# Side-chain swaps in a minibinder against an Alteromonadaceae cupin

The binding site on this cupin from Alteromonadaceae poses a problem of mixed chemistry. Its strands present hydrophobic side chains among histidines, glutamates and arginines, and the surrounding loops add prolines and further acidic groups. A binder has to cover the nonpolar surface without leaving the nearby charges buried and unpaired.

The target sequence, which may be one domain of the protein, is: MLNQDYSKAVTIFTAKQPYEPSPATHVWRKKLEREQAEAGRATSIVRYDPGASFATHQHPHGEEILVLEGVFSDASGDYPAGSYIRNPAGTEHAPWSREGCELLVKLCYFQPGDLQTVRINTAKAGWHQGHAREHKVLPLHQFNGQITELVWLGEGHCWRPVIPAGGLEMLVIEGTLQHSQTLLPAGTWLRCPQALCDRFDVVTGPARLFVKTGHLPMETK

The starting design, a 64-residue minibinder, is: MTYQEKFEKELEKIAKKYGVKISIYASAAYGDYFPKVTGNYDKLSDEDKEEVEEELEKVAEKYR

Backbone model:
């Protein structure tokens, strides 16, 4: 088990983490959060070595993938940095990476009934205006109160996200934020319950973030 | 040996111990494996069914 007290805020500077081997040859991980058992939720930064290739397999659990660096490929195409992929449970593919790649991967976060396959190249997608001129949003997926999106913030912007009871998770892809006097540079992964993360200031902009809200287990009150 | 080779050898020991077939499902993107008994499971006693599933989970968790 890793970082599974969802009542606590977690900040990890992933640029400082070493990669660890995985059971899959040529695949390496920086573990961020992990529940026990097969159906447990898991989030890691994942590296594919150059030339990694896998035979077709069925995955029993839904997975979400954000390509952070390099190119991730399967029979449907090539997914450069910025690509967002959802593969529902029970689908099959045989991925590879000729040049190697780095990914954010979330396993077992699909809600019952969320069967949507998603392929978005965010480098080619349009951004929507947010609540301020310095706030833009690129929707990736939503289902039953879980919202996944990219967020763009202009330099100097003070961002106050709306955080539901299922909390907030983010990865800083570009730029630097500040929260409670802590700098959050590119590569920072942060997860927090609703009550603990209410304001982020852009110190070096523009900032680009992967943001997921409403997905963490809620405690019954 | 690689992590993958060590994992596969541990599964082979379990398969031989209980006389079962074990298949590996995977998330290649995450780099994780999900071993399942896919043959001769119904021939096991209820006690042996519980034991093989417990041993599989211990091996899977070690590499998870």
């Amino acid at each position: 088990m890793l970082n599974q007290d969802y009542s606590k805020a977690v900040t990890i500077f992933t640029a400082k983490q070493p990669y660890e081997p995985s059971p899959a040859t040529h695949v390496w991980r920086k573990k961020l959060e992990r529940e026990q058992a097969e159906a447990g939720r898991a989030t890691s930064i994942v590296r594919y070595d150059p030339g990694a290739s896998f035979a077709t397999h069925q995955h029993p659990h839904g997975e979400e993938i954000l390509v952070l660096e390099g190119v991730f490929s399967d029979a449907s195409g090539d997914y450069p940095a910025g690509s967002y992929i959802r593969n529902p449970a029970g689908t099959e593919h045989a991925p590879w990476s000729r040049e190697g790649c780095e990914l954010l991967v979330k396993l077992c976060y699909f809600q019952p009934g969320d069967l949507q396959t998603v392929r978005i190249n965010t480098a080619k997608a349009g951004w929507h205006q947010g609540h301020a001129r310095e706030h833009k949003v690129l929707p990736l997926h939503q289902f039953n109160g879980q919202i996944t999106e990219l967020v763009w913030l202009g330099e100097g912007h003070c961002w106050r996200p709306v955080i539901p009871a299922g909390g907030l998770e983010m990865l800083v892809i570009e730029g630097t934020l500040q929260h409670s006097q802590t700098l959050l540079p590119a590569g920072t992964w942060l997860r927090c319950p609703q009550a603990l993360c209410d304001r982020f200031d852009v110190v070096t902009g523009p900032a680009r973030l992967f943001v997921k809200t409403g997905h963490l287990p809620m405690e019954t009150k | 040996m690689t992590y993958q080779e060590k994992f596969e050898k541990e599964l082979e020991k379990i398969a031989k111990k209980y006389g079962v077939k074990i298949s590996i499902y995977a998330s290649a993107a995450y780099g994780d494996y999900f071993p399942k008994v896919t043959g001769n499971y119904d021939k096991l006693s209820d006690e042996d069914k519980e034991e093989v599933e417990e041993e599989l989970e211990k091996v899977a968790e070690k590499y998870r």

All structures described here are computed models of binder and target together, and all outcomes are predictions drawn from them, not measurements.

In the starting model, the binder loop from Tyr25 to Phe34 lies against the target's strands and neighboring loops. The binder's first helix meets the target loop from Pro21 to Thr25, and its C-terminal end sits by target Arg29, Lys31 and Arg34. Each variant is compared with its parent, the best design up to that point. Swaps are always made in the binder.

## Glycine at 27, serine at 28

This variant has glycine in place of Ser27 and serine in place of Ala28. In the parent's loop, Ser27 hydrogen-bonds to target Glu63, while Ala28 rests on target Phe54 and Pro95 and bonds through its backbone to target Tyr48.

The pair is predicted to be roughly neutral and is not kept. Gly27 only grazes the target, Ser28 lies against target Leu107, and the backbone of binder Ala29 takes up the bond to Glu63. Gains and losses appear to cancel.

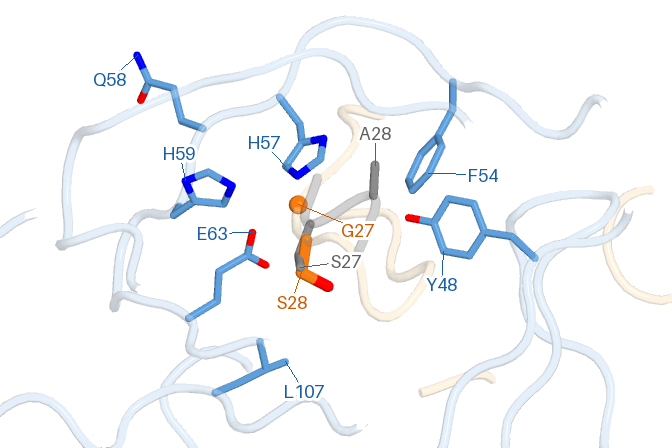
Glycine in place of Ser27 and serine in place of Ala28, with old side chains gray, new ones orange, and target residues including Tyr48, Glu63 and Leu107 blue. These views use one predicted model apiece and draw its polar contacts as dashes; the description keeps to bonds found in a majority of the models.

## Alanine at 3, valine at 28 and 61

Alanine in place of Tyr3 accompanies valine in place of both Ala28 and Glu61. Tyr3, in the first helix, covers target Pro21 and Ser22. Ala28 sits on target Phe54 and Pro95, and Glu61, in the second helix, just reaches target Gln36 and Ala37.

The calculation disfavors this variant, so the parent stands. No reliable pose emerges. Lost aromatic packing or crowding in the loop could be responsible, but the swaps cannot be separated.

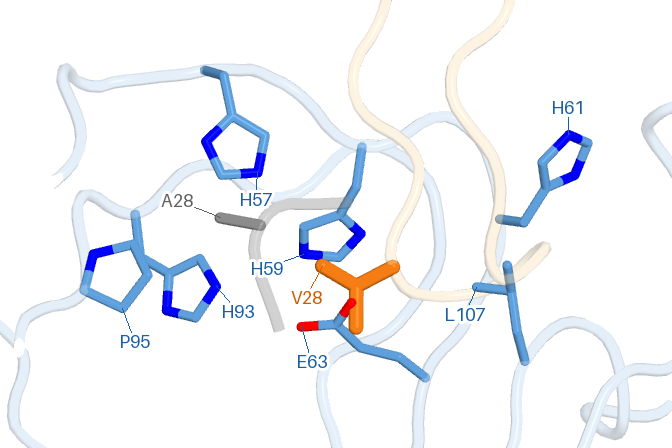
Valine in place of Ala28, overlaid on the parent's pose, near target His57, His59, Glu63 and Pro95.

## Glycine at 27, serine at 28, aspartate at 30

Glycine in place of Ser27 and serine in place of Ala28 return, now with aspartate in place of Tyr30. That loop tyrosine contacts target Arg29, Ala42, Val105 and Leu107 and hydrogen-bonds to target Ser44.

The combination is expected to enhance affinity and becomes the parent. Asp30 forms a salt bridge with target Arg34 and a backbone hydrogen bond to target Arg29, and binder Gly31 pairs with the backbone of target Ala24. Because the other two swaps are neutral by themselves, the gain in this setting traces to aspartate, whose charge probably suits the neighboring arginines.

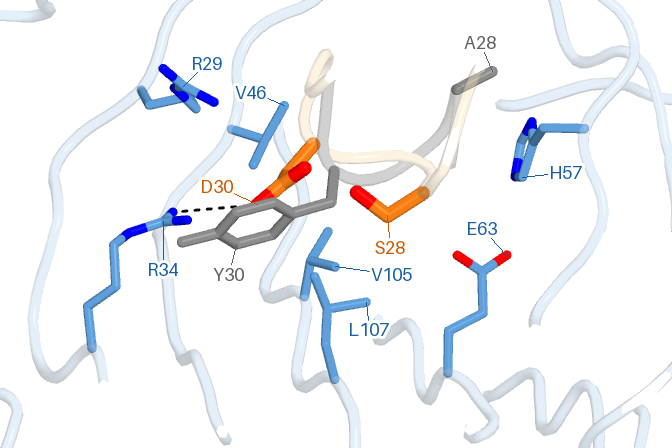
Aspartate in place of Tyr30 and serine in place of Ala28, with target Arg29, Arg34 and Leu107.

## Isoleucine at 29, glutamine at 30, tryptophan at 61

The swaps are isoleucine in place of Ala29, glutamine in place of Asp30 and tryptophan in place of Glu61. The Ala29 backbone bonds to target Tyr48 and Glu63, Asp30 pairs with target Arg34, and Glu61 contacts target Gln36 and Ala37.

Predicted affinity is essentially unchanged, and the parent is retained. Ile29 reaches target Ile65, Pro95 and Val105, among others, but loses the backbone bond to Glu63. Gln30 hydrogen-bonds to target Arg34 and Ser44, and Trp61 lies along target Arg34 to Gln36. Added packing may offset the lost salt bridge and backbone bond.

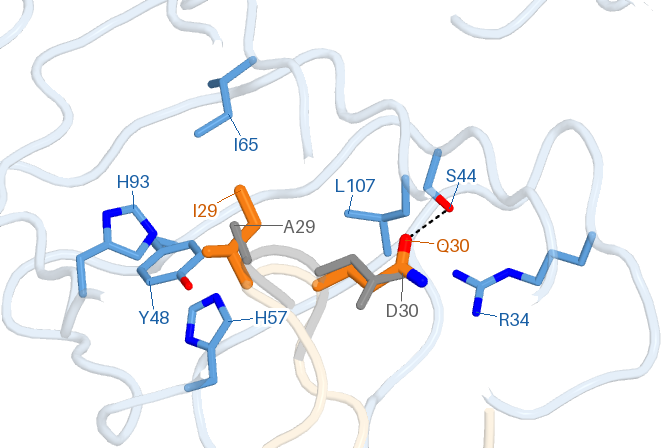
Isoleucine in place of Ala29 and glutamine in place of Asp30, with target Arg34, Ser44, Tyr48 and Ile65.

## Asparagine at 34

Asparagine in place of Phe34 removes a loop ring that, in this parent, touches only target Glu38.

The swap is favored by the calculation and carried forward. Asn34 keeps the same partner, and small contact shifts occur elsewhere. A polar amide is plausibly a better neighbor for a carboxylate than a phenyl ring, although no new hydrogen bond appears.

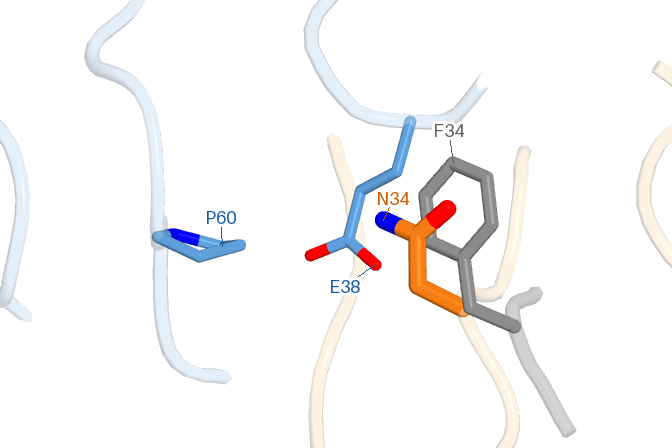
Asparagine in place of Phe34, beside target Glu38 and Pro60.

## Serine at 32 and 34

This variant puts serine in place of both Asp32 and Asn34. Asp32 forms salt bridges with target Arg29 and Arg34, and Asn34 leans on target Glu38.

Together the swaps are predicted to be helpful, and both enter the parent. Ser34 hydrogen-bonds to Glu38, which loses its salt bridge to binder Lys36, while Ser32 makes only marginal contact. The new bond may contribute, and binder Asp30 may make a second acid near the arginines dispensable, but neither swap is tested alone.

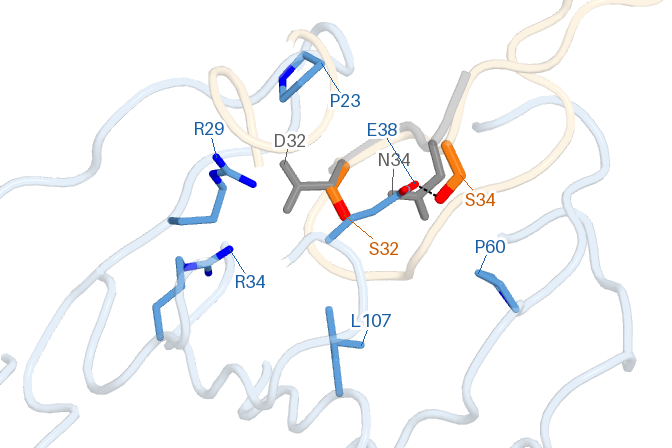
Serine in place of Asp32 and Asn34, with target Arg29, Arg34 and Glu38.

## Glutamine at 33

Glutamine in place of Tyr33 alters a loop residue that lies over target Pro23 and Ala24.

This swap is expected to reduce affinity and is set aside. Gln33 touches the same residues, but binder Tyr25 loses its backbone bond to target Gln58. A flat aromatic ring probably covers the proline better than a flexible amide does.

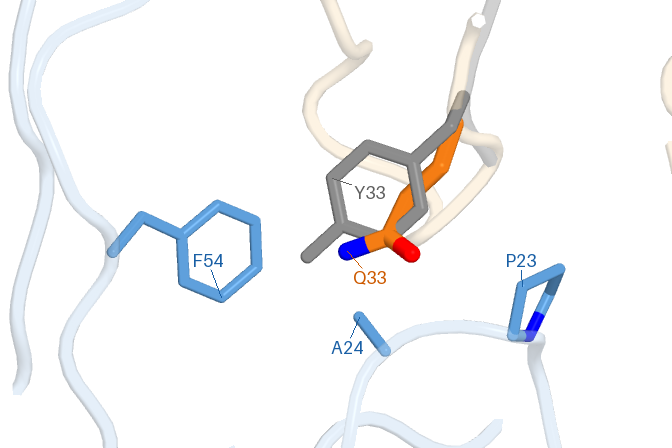
Glutamine in place of Tyr33, with target Pro23, Ala24 and Phe54.

## Methionine at 27

Methionine in place of Gly27 adds a side chain where the parent has only a main-chain hydrogen bond to target Gln58.

The calculation favors the variant, which becomes the parent. Met27 preserves that bond and settles against target Phe54 and His57, while binder Ser34 gains contact with target Pro60. The flexible thioether likely covers ring surfaces that glycine leaves open.

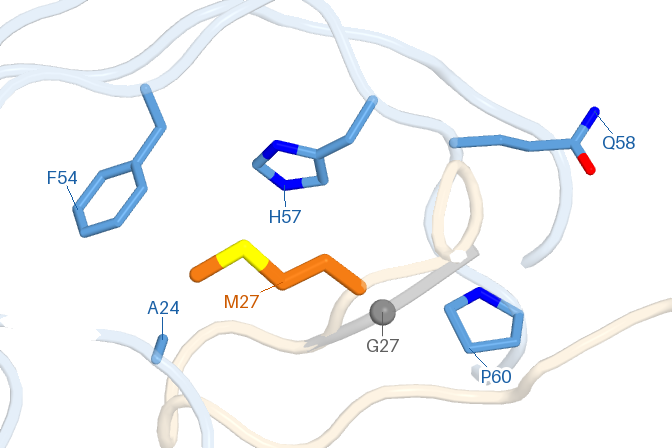
Methionine in place of Gly27, with target Phe54, His57 and Gln58.

## Methionine at 7

In the first helix, methionine in place of Phe7 replaces a ring that rests on target Pro23.

The swap is predicted to be very harmful, and Phe7 stays. Met7 still reaches Pro23, but nearby binder Gln4 trades its bond to the target Ser22 backbone for one to target Thr25. The ring may both fit the proline and position the helix, though the contacts do not explain so large a penalty.

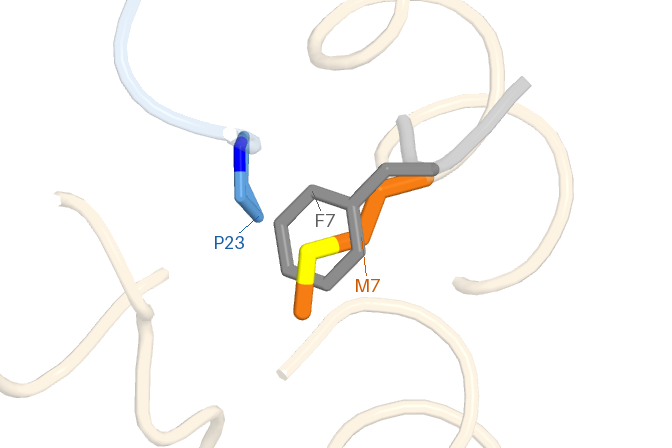
Methionine in place of Phe7, beside target Pro23.

## Valine at 28

Valine in place of Ser28 introduces a branched side chain at a loop position touching target Leu107.

The calculation strongly disfavors it, leaving the parent unchanged. Val28 still meets Leu107, but binder Tyr25 loses its contacts with target His57 and Gln58. Branching close to the backbone may distort the loop, which would also fit the earlier disfavored variant containing Val28.

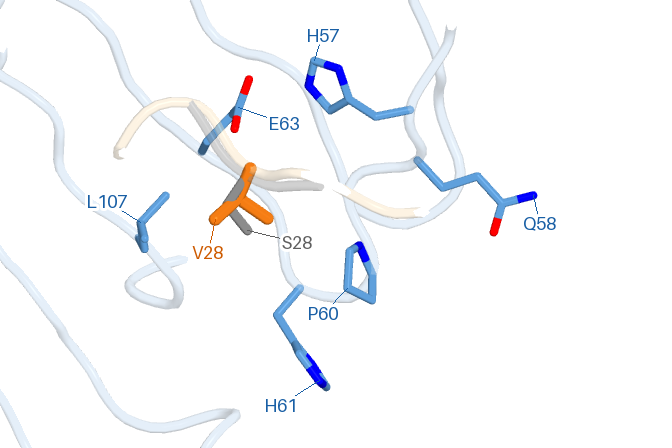
Valine in place of Ser28, with target His57, Gln58 and Leu107.

## Glutamate at 64

Glutamate in place of Arg64 reverses the side-chain charge at the binder's C terminus. Arg64 bonds through its backbone to target Arg29 and Lys31, hydrogen-bonds to the backbones of target Glu38 and Gly40, and lies near the like-charged target Arg34.

A large reduction in affinity is expected, and the swap is dropped. Glu64 keeps the bonds to Arg29 and Lys31 and touches Arg34, but loses Glu38 and Gly40. Arginine's ability to donate hydrogen bonds to that loop apparently outweighs any repulsion.

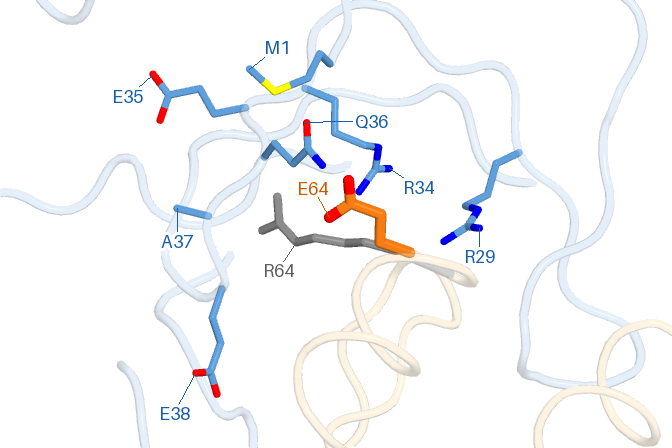
Glutamate in place of Arg64, with target Arg29, Arg34 and Glu38.

## Histidine at 34, tyrosine at 60

Histidine in place of Ser34 is combined with tyrosine in place of Ala60. Ser34 hydrogen-bonds to target Glu38 and touches target Pro60, and Ala60 meets Glu38 from the second helix.

The pair is predicted to be harmful and is not adopted. His34 retains only the Pro60 contact, while Tyr60 rests against Glu38. Loss of the serine hydrogen bond is one plausible cause, and added bulk is another.

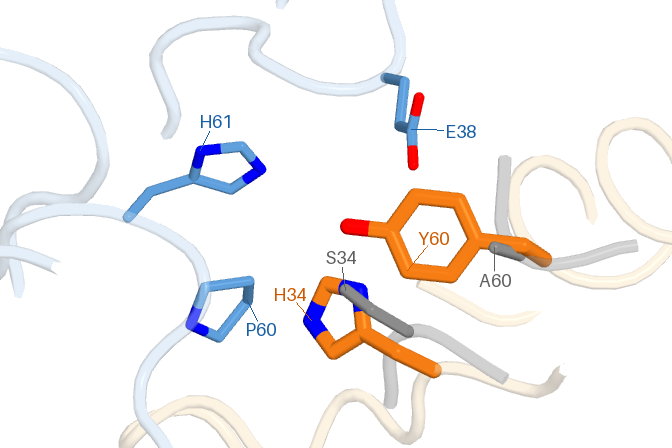
Histidine in place of Ser34 and tyrosine in place of Ala60, with target Glu38, Pro60 and His61.

## Tyrosine at 29, glutamate at 34, arginine at 60

This variant carries tyrosine in place of Ala29, glutamate in place of Ser34 and arginine in place of Ala60. In the parent, Ala29 nestles against target Ile65 and Val105, while Ser34 and Ala60 both contact target Glu38.

The set is disfavored by the calculation, and none of it is kept. Tyr29 makes extensive contact, including hydrogen bonds to target His59 and Asn87, and Arg60 bonds to the target Ala37 backbone. However, Glu34 lacks the bond to Glu38, and binder Tyr25 loses target His57 and Glu92. These losses may outweigh the fuller pocket.

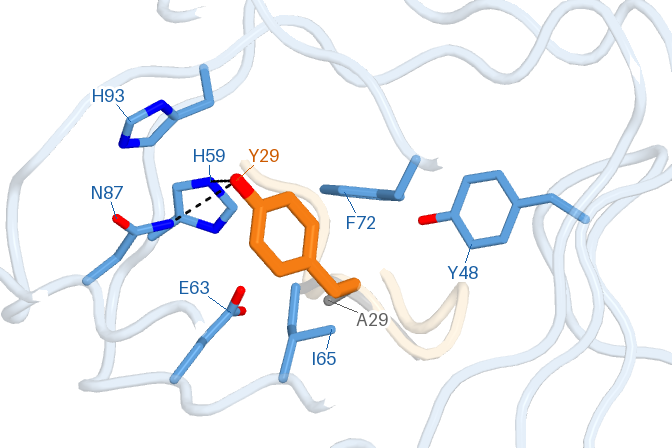
Tyrosine in place of Ala29, with target His59, Ile65, Phe72 and Asn87.

## Glutamate at 25, alanine at 31

The loop receives glutamate in place of Tyr25 and alanine in place of Gly31. Tyr25 lies along target Thr56 to Gln58, pairs with the Gln58 backbone and hydrogen-bonds to target Glu92. Gly31 pairs with the backbone of target Ala24.

These swaps are expected to reduce affinity sharply, so the parent remains. Glu25 scarcely reaches the target, and Ala31 touches target Val27 and Phe54 but loses the Ala24 bond. An acid probably sits poorly near Glu92, and the added methyl may displace the backbone, but their shares are unresolved.

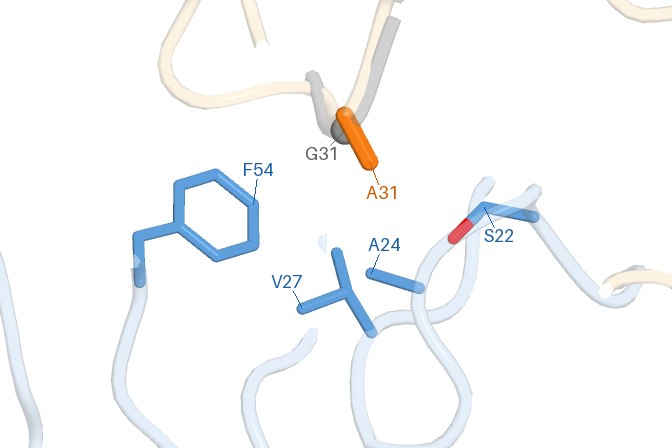
Alanine in place of Gly31, with target Ser22, Ala24, Val27 and Phe54.

## Isoleucine at 29

Isoleucine in place of Ala29 now appears alone. The alanine contacts target Ile65 and Val105, and its backbone bonds to target Tyr48 and Glu63.

The swap is strongly disfavored by the calculation and is discarded. Ile29 adds contact with target Phe72 and Pro95 but loses the Glu63 bond, and binder Tyr25 loses its bonds to target Gln58 and Glu92. Bulk here seems to shift the loop. The earlier neutral variant with Ile29 has a different parent and companion swaps, so the cost may be masked there or depend on context.

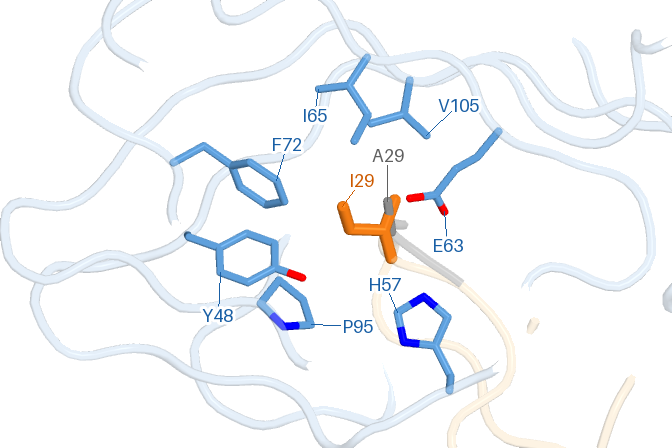
Isoleucine in place of Ala29, with target Tyr48, Glu63, Ile65 and Phe72.

## Arginine at 61, glutamate at 64

Arginine in place of Glu61 and glutamate in place of Arg64 exchange two charges. Glu61 lies against target Ala37 and Glu38, and Arg64 bonds to the backbones of target Glu38 and Gly40.

The exchange is predicted to be very harmful and is not carried forward. Arg61 only brushes target Gln36, and Glu64 again lacks arginine's bonds to the target loop. Glu64 alone carries a large predicted penalty, which a nearby positive charge does not rescue.

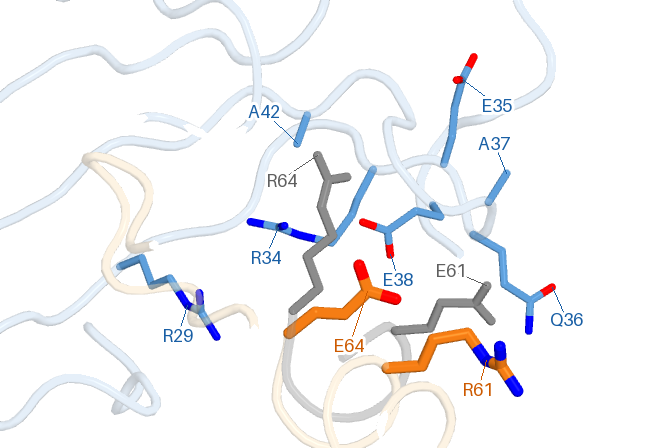
Glutamate in place of Arg64 and arginine in place of Glu61, with target Arg34, Gln36, Ala37 and Glu38.

## Proline at 27

Proline in place of Met27 changes a residue that covers target Phe54 and His57 and pairs with the target Gln58 backbone.

The calculation disfavors this by a wide margin, and methionine is retained. Pro27 touches target Ala24 and Phe54, but the backbone bonds from binder positions 25 and 27 to Gln58 both disappear. Proline's constrained ring and missing amide hydrogen likely prevent this pairing.

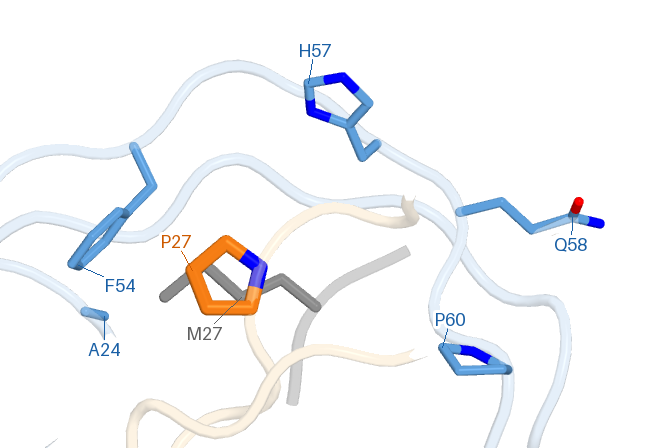
Proline in place of Met27, with target Ala24, Phe54, His57 and Gln58.

## Arginine at 63

Arginine in place of Tyr63 alters the end of the second helix, where the tyrosine backbone bonds to target Arg29.

The swap is expected to reduce affinity greatly, and the parent is kept. The variant cannot be placed reliably on the target, so contacts offer no explanation. The ring may support the binder's fold, or a positive charge may be unwelcome near Arg29.

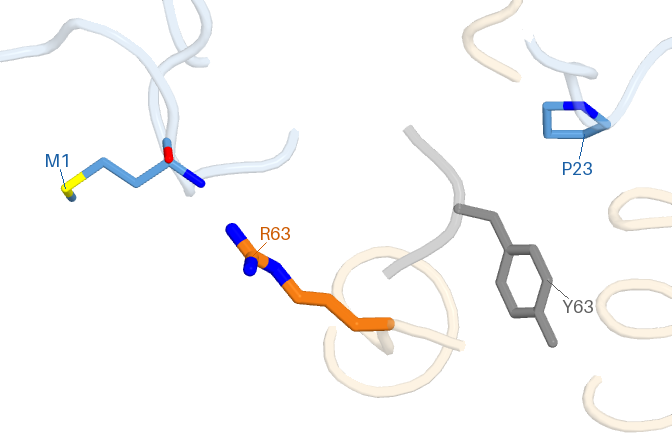
Arginine in place of Tyr63, overlaid on the parent's pose, with target Met1 and Pro23.

## The resulting design and the target's preferences

The best design in the series is: MTYQEKFEKELEKIAKKYGVKISIYAMSADGSYSPKVTGNYDKLSDEDKEEVEEELEKVAEKYR

It differs from the start by Met27, Ser28, Asp30, Ser32 and Ser34. The calculation strongly favors it over the starting design, and its interface is modeled with confidence.

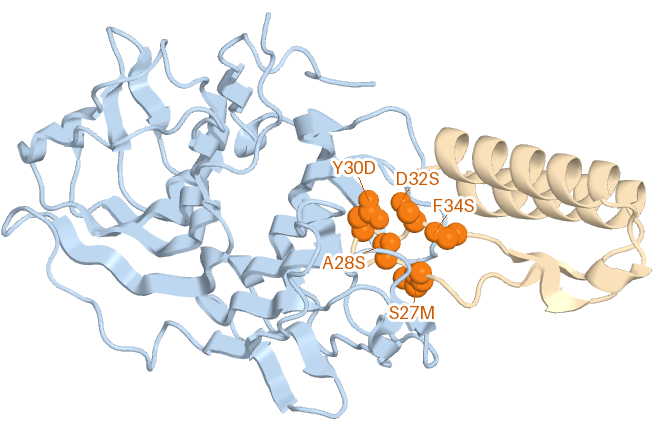
The whole final complex, with the target pale blue, the binder pale orange, and side chains that differ from the start as orange spheres.

The predictions favor a binder loop that keeps its backbone hydrogen bonds: positions 25 and 27 to target Gln58, position 29 to target Tyr48 and Glu63, and position 31 to target Ala24. Within that loop, they favor tyrosine at 25, a flexible nonpolar side chain at 27, and small residues at 28, 29 and 31. They also favor an acid at 30 facing target Arg29 and Arg34, and a small polar residue at 34 beside target Glu38. The preferences at 25 and 31, like serine at 32, rest only on combined swaps.

Around this core, the predictions favor aromatic rings at binder positions 7 and 33 against target Pro23, tyrosine at 63, and arginine at 64 to bond with the target backbone at Glu38 and Gly40. They disfavor proline at 27, valine at 28, arginine at 63 and glutamate at 64. Extra bulk at 29 also warrants caution, since it adds local contact but brings no predicted gain and can cost hydrogen bonds along the loop.